# Reading a minibinder interface, mutation by mutation

The target, a YmaF family protein from Paenibacillus (possibly a single domain): MDKESAMPQQKVREQPAHAHFYRAVTSVSLGHSHILEFYVYPANGDAYDGHQHNYQGHTMVNRGHFHRVIGTTGPAIPLPDGSHIHEVYDRVDDEPFSFQGGYYSTETGIPRHEHTFEGPTGPGIGYWPPGW

The starting binder, an 86-residue helical minibinder: NKYAEEIIKVFEQLIKYAEEKGDERKANLLINLLEIFKKVYDDYDQIYGIEQAVYSLAQDDDEKMKKLLKKLIKLLKKYRKELKNQ

The site combines target strand residues, including F21, E37, F38, Y39, Q56 and H58, with loops carrying Y41, P42, I125 and W132. Binder helix 2 lies across the strands, while helices 3 and 4 mainly meet the loops.

All structures and effects on binding described here come from prediction, not from laboratory measurement. Each variant is compared with the parent, the best design so far.

## 1. I31F/L33F/Y55R

Modeling suggests that with I31F/L33F/Y55R the binder loses much of its affinity. In the parent, binder I31 rests against target F99, L33 against target Y39, and Y55 against target P129 and W132. The variant cannot be placed reliably. The phenylalanines may crowd helix 2, or arginine may suit a nonpolar patch poorly.

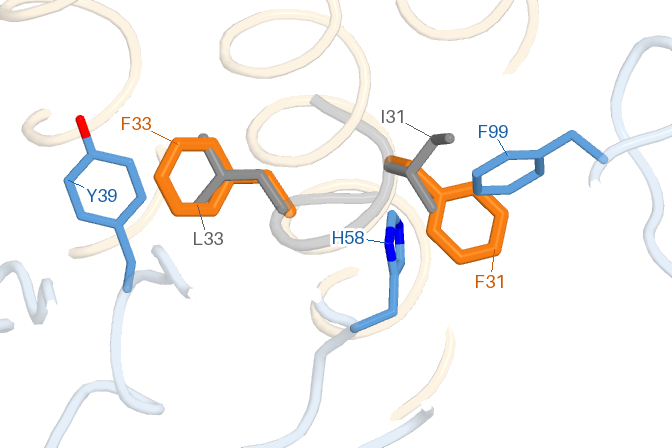
L33F and I31F on the parent's pose near target Y39, H58 and F99, with old side chains gray, new ones orange and target residues blue. Each close-up shows one of several predicted models, with close polar atoms joined by dashes; a bond that most other predictions lack is treated as absent in the text.

## 2. Y44P/Q52M

The mutant Y44P/Q52M is classified as affinity-enhancing in the prediction. Binder M52 meets target I125 and G126 as glutamine did, and its nonpolar side chain plausibly suits them better. Binder position 44 has no lasting target contact before or after, though proline may steady the start of helix 3. Binder D45 loses its hydrogen bond to target N44. Either mutation could explain the gain, and both pass into the new parent.

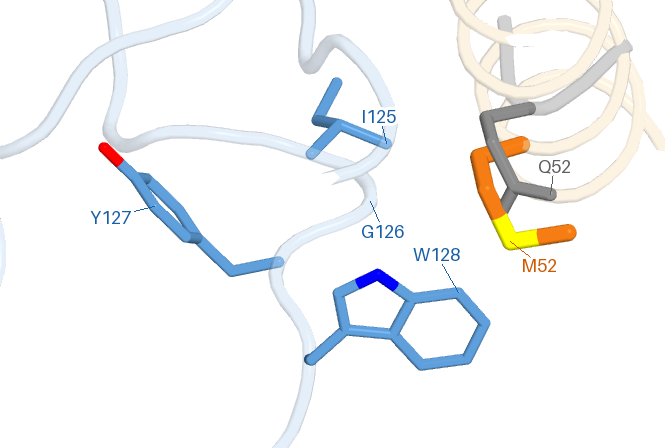
Q52M beside target I125, G126, Y127 and W128.

## 3. E35G/D45N

The predicted affinity class for E35G/D45N is severely compromised. In the parent, binder E35 grazes target Y41 and Q56, and binder D45 touches target P16. No dependable binding mode emerges. Such modest contacts hardly explain the loss, but glycine's flexibility may destabilize helix 2.

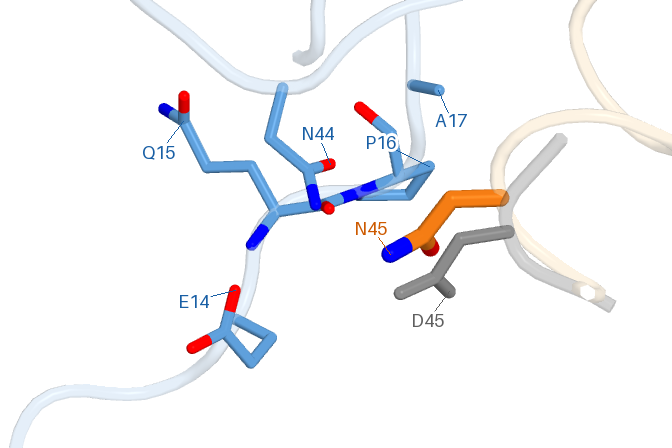
D45N on the parent's pose, near target P16, A17 and N44.

## 4. N32K/Y48K/A53Y

If you make N32K/Y48K/A53Y, predicted binding drops sharply, and the placement becomes uncertain. Binder N32 normally lies against target F38 and hydrogen-bonds to the backbone of target Y39 and Q56. Its amide can both donate and accept hydrogen bonds, whereas lysine only donates. The variant also removes the binder Y48 ring from target P16 and G126, and adds bulk where binder A53 meets target Y39. Any of these could hurt.

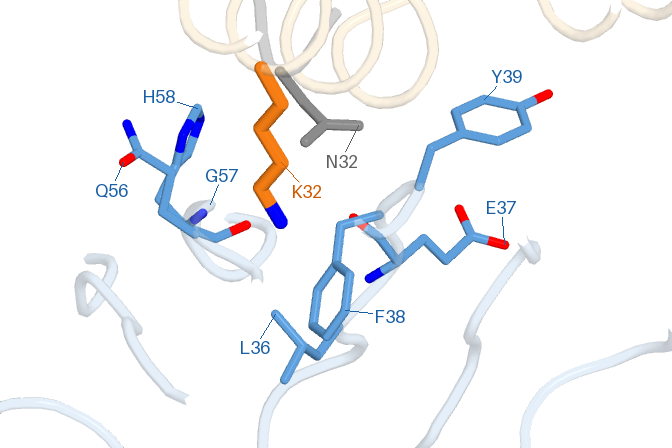
N32K on the parent's pose, near target F38, Y39 and Q56.

## 5. D45K/Q46Y/R80I

D45K/Q46Y/R80I is expected to weaken binding greatly. In the parent, binder D45 and Q46 touch target P16 and P42 respectively, while binder R80 on helix 4 has no regular partner. With no trustworthy model of the complex, the charge reversal, added ring and lost arginine cannot be weighed separately.

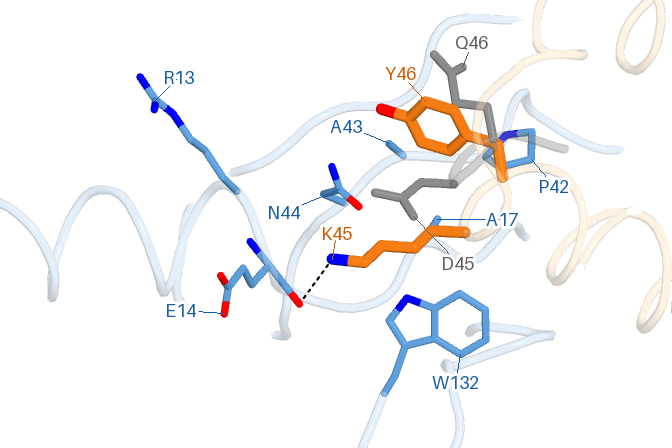
D45K and Q46Y near target A17, P42, N44 and W132.

## 6. G49T/A53L

Modeling suggests a large loss of affinity upon G49T/A53L, with no settled pose. Binder G49 skims target A17, A19 and P42, and binder A53 sits against target Y39. These small residues may let helix 3 approach closely, so larger ones could hold it away.

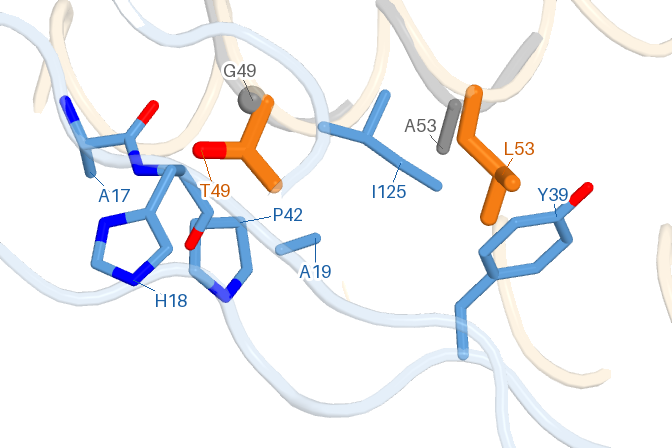
A53L and G49T on the parent's pose, near target A17, A19, Y39 and P42.

## 7. A53L/R80I

The mutant A53L/R80I is classified as strongly affinity-reducing, and again the prediction cannot position it. Since binder R80 makes no consistent contact, suspicion falls on position 53. Both leucine and tyrosine may be too large beside target Y39, although neither is tested alone.

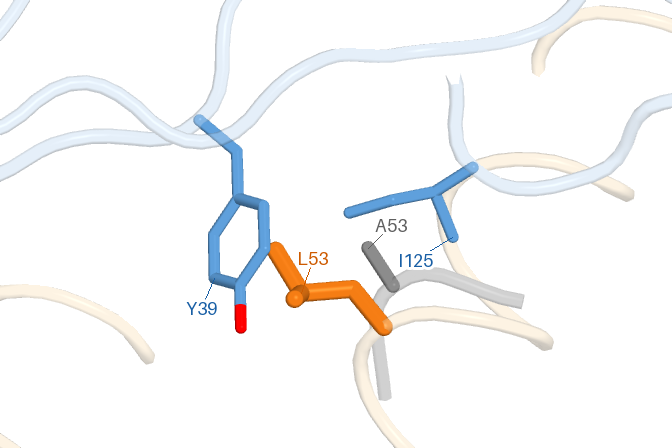
A53L on the parent's pose, near target Y39 and I125.

## 8. D45K/Q46Y

For D45K/Q46Y, the predicted affinity is badly compromised. Binder K45 trades target P16 for A17 and W128, while binder Y46 keeps target P42 and adds A17. Other contacts form too, but binder V40 leaves target Y41 and binder M52 leaves target I125. The rearrangement may cost more than it gains. It also shows that variant 5 does not need R80I to fare poorly.

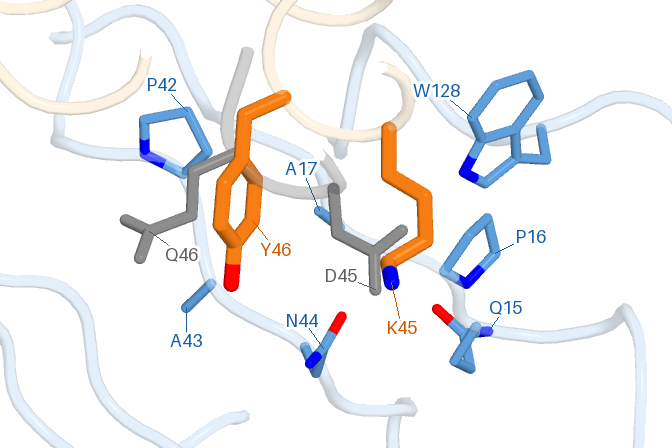
D45K and Q46Y near target A17, P42 and W128.

## 9. E24D/R25M

Make E24D/R25M, and computed binding falls steeply, leaving no credible pose. In the parent, binder E24 touches target M60 and hydrogen-bonds to the target V61 backbone, while binder R25 forms a salt bridge with target E37. Aspartate may be too short for that hydrogen bond, and uncharged methionine cannot form the salt bridge.

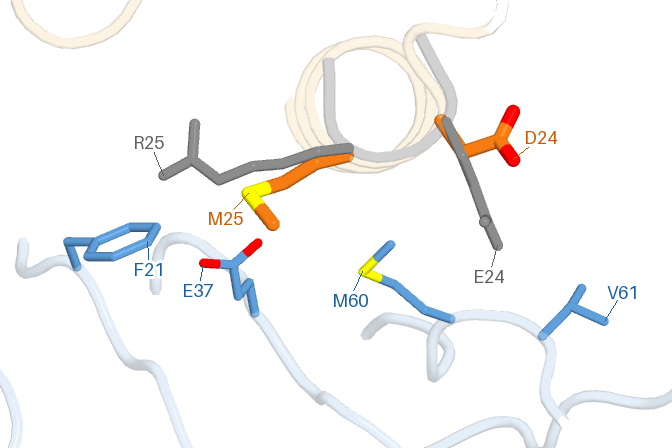
R25M and E24D on the parent's pose, near target E37, M60 and V61.

## 10. N28D/E35V/L57I

N28D/E35V/L57I is expected to make binding much weaker. Binder D28 stays against target H58, while V35 and I57 sit more closely against target Q56 and Y39 respectively. However, binder L29 loses target F38, and binder S56 loses target I125. The contacts offer no clear cause, though valine's low helix propensity or the new charge at position 28 could contribute.

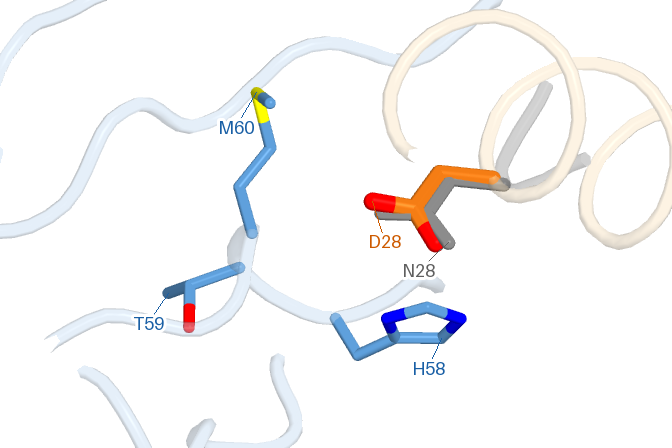
N28D near target H58, T59 and M60.

## 11. G49T/M65Q

With G49T/M65Q, modeling suggests that affinity falls substantially, and the binder finds no definite position. Binder M65 on helix 4 has no persistent target contact, so crowding at position 49, beside target A17, A19 and P42, is the simpler inference. An effect of M65Q on folding remains possible.

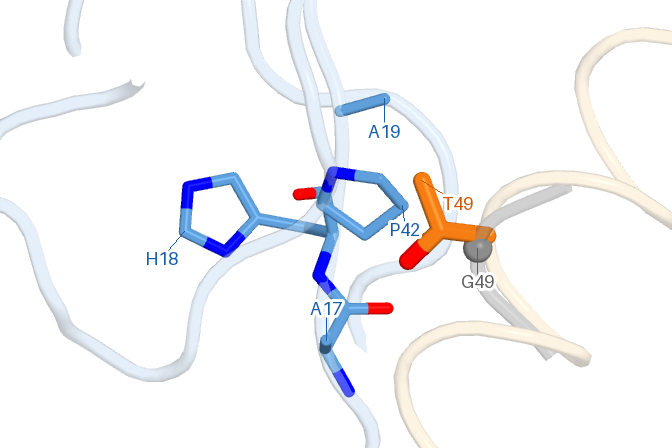
G49T on the parent's pose, near target A17, A19 and P42.

## 12. L29V/G49V/L57Y

The prediction classifies L29V/G49V/L57Y as strongly affinity-reducing and gives no reliable complex. Binder L29 nestles among target F21, E37, F38 and Y39, a space valine would probably underfill. The other mutations add bulk at binder G49 and at L57, which only brushes target Y39.

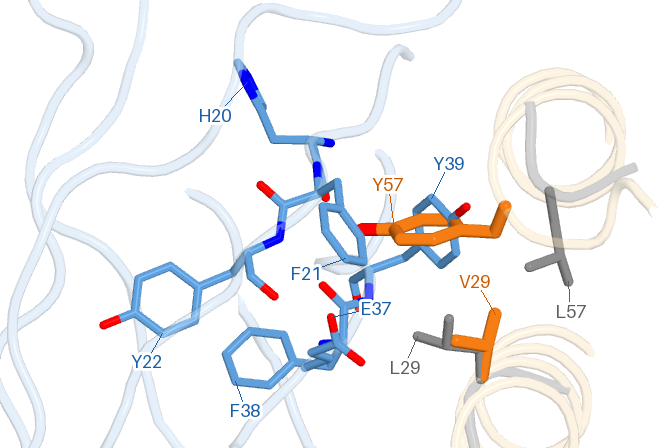
L29V and L57Y on the parent's pose, near target F21, F38 and Y39.

## 13. Q46Y/G49T

Predicted affinity for Q46Y/G49T is heavily compromised, and its pose is unresolved. Binder Q46 and G49 both face target P42, so enlarging them may obstruct that loop. Every variant with either mutation fares poorly, across different partner mutations, which suggests limited room here.

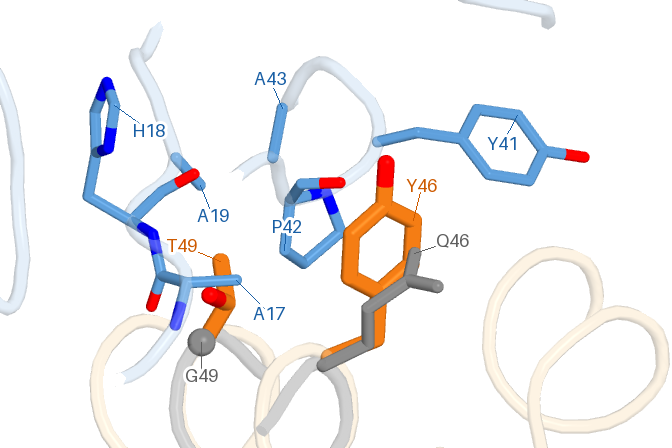
Q46Y and G49T on the parent's pose, near target A17, A19 and P42.

## 14. K39D/D45K/R80I

If you make K39D/D45K/R80I, predicted binding goes up. Binder D39 keeps the contact with target Y41 and adds a hydrogen bond, a natural pairing of carboxylate and tyrosine hydroxyl. Binder K45 leaves target P16 and, along with binder I80 and P44, meets target W132, whose broad ring suits aliphatic carbons. Binder E35 gains a salt bridge to target R68.

All three mutations enter the new parent. Variant 5 shares D45K/R80I but has Q46Y instead of K39D, so context matters and no single mutation can take the credit.

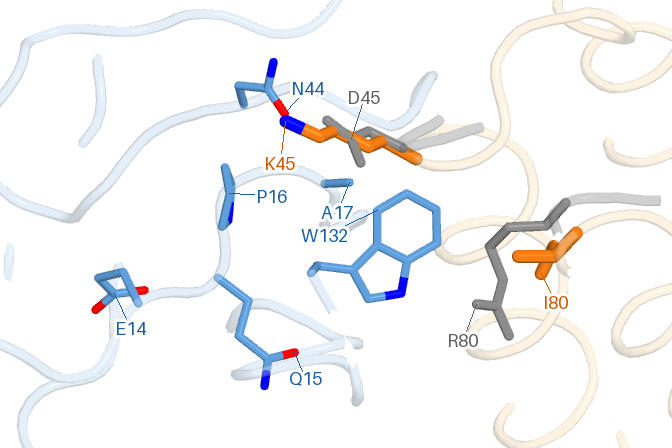
D45K and R80I near target P16, A17 and W132.

## 15. P44S/K45N

P44S/K45N is expected to leave binding about as it is. Binder positions 44, 45, 48 and 80 lose target W132. In exchange, binder N45 meets target P16 and A17, and binder Q46 hydrogen-bonds to the target P42 backbone. These contacts may compensate, suggesting that this end of helix 3 has alternative arrangements. The parent is kept.

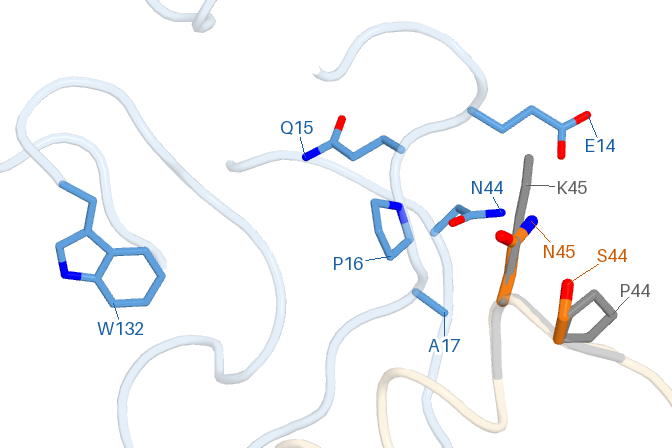
K45N and P44S near target P16, A17 and W132.

## 16. N32D/S56A/L57M

Modeling suggests that N32D/S56A/L57M costs the binder considerable affinity. Binder D32 gives up the backbone hydrogen bonds to target Y39 and Q56, bonding to target H58 instead. Binder A56 lacks the hydroxyl that bonded to target Y39, and binder M57 touches that tyrosine but loses its own backbone hydrogen bond to it. Dismantling this polar network plausibly explains the loss.

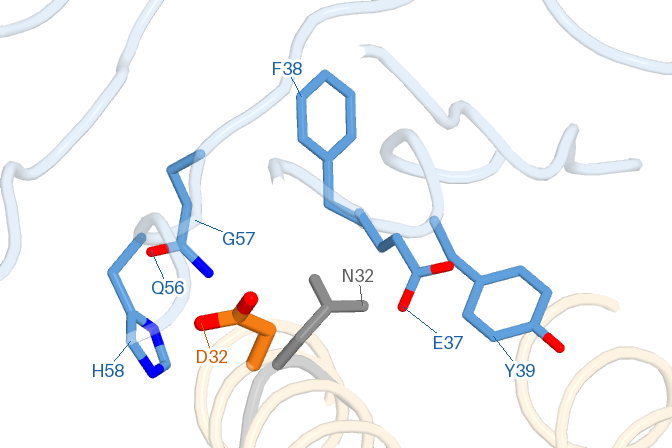
N32D near target F38, Y39, Q56 and H58.

## What this target wants from a binder

The best design is variant 14, which carries K39D/Y44P/D45K/Q52M/R80I. It has a confidently modeled interface and is predicted to bind far better than the start.

Its sequence: NKYAEEIIKVFEQLIKYAEEKGDERKANLLINLLEIFKDVYDDPKQIYGIEMAVYSLAQDDDEKMKKLLKKLIKLLKKYIKELKNQ

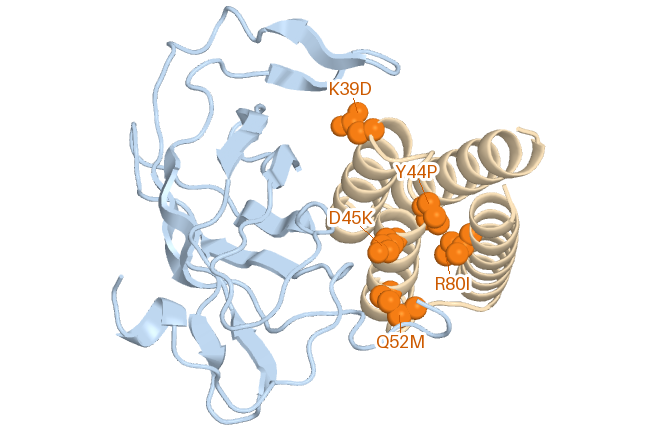
The final complex, with the target pale blue, the binder pale orange and side chains that differ from the start as orange spheres.

The predictions favor keeping helix 2 matched to the target strands and adjoining loops. Binder L29 and L33 supply aliphatic contacts to the aromatic patch around target Y39. Binder N32 offers an amide to the target backbone, E24 reaches target V61, and R25 and E35 pair with target E37 and R68. An aspartate at binder position 39 suits target Y41.

On helix 3, they favor small residues at binder positions 49 and 53, glutamine at 46, a serine hydroxyl at 56 for target Y39, and methionine at 52 for target I125. Binder P44, K45, Y48 and I80 gather around target W132, though that arrangement appears replaceable.

The changes to avoid are added bulk at binder positions 46, 49 and 53, glycine or valine within helix 2, and loss of the polar contacts at 24, 25, 32 and 56. Because every variant combines mutations, these preferences remain inferences about individual positions.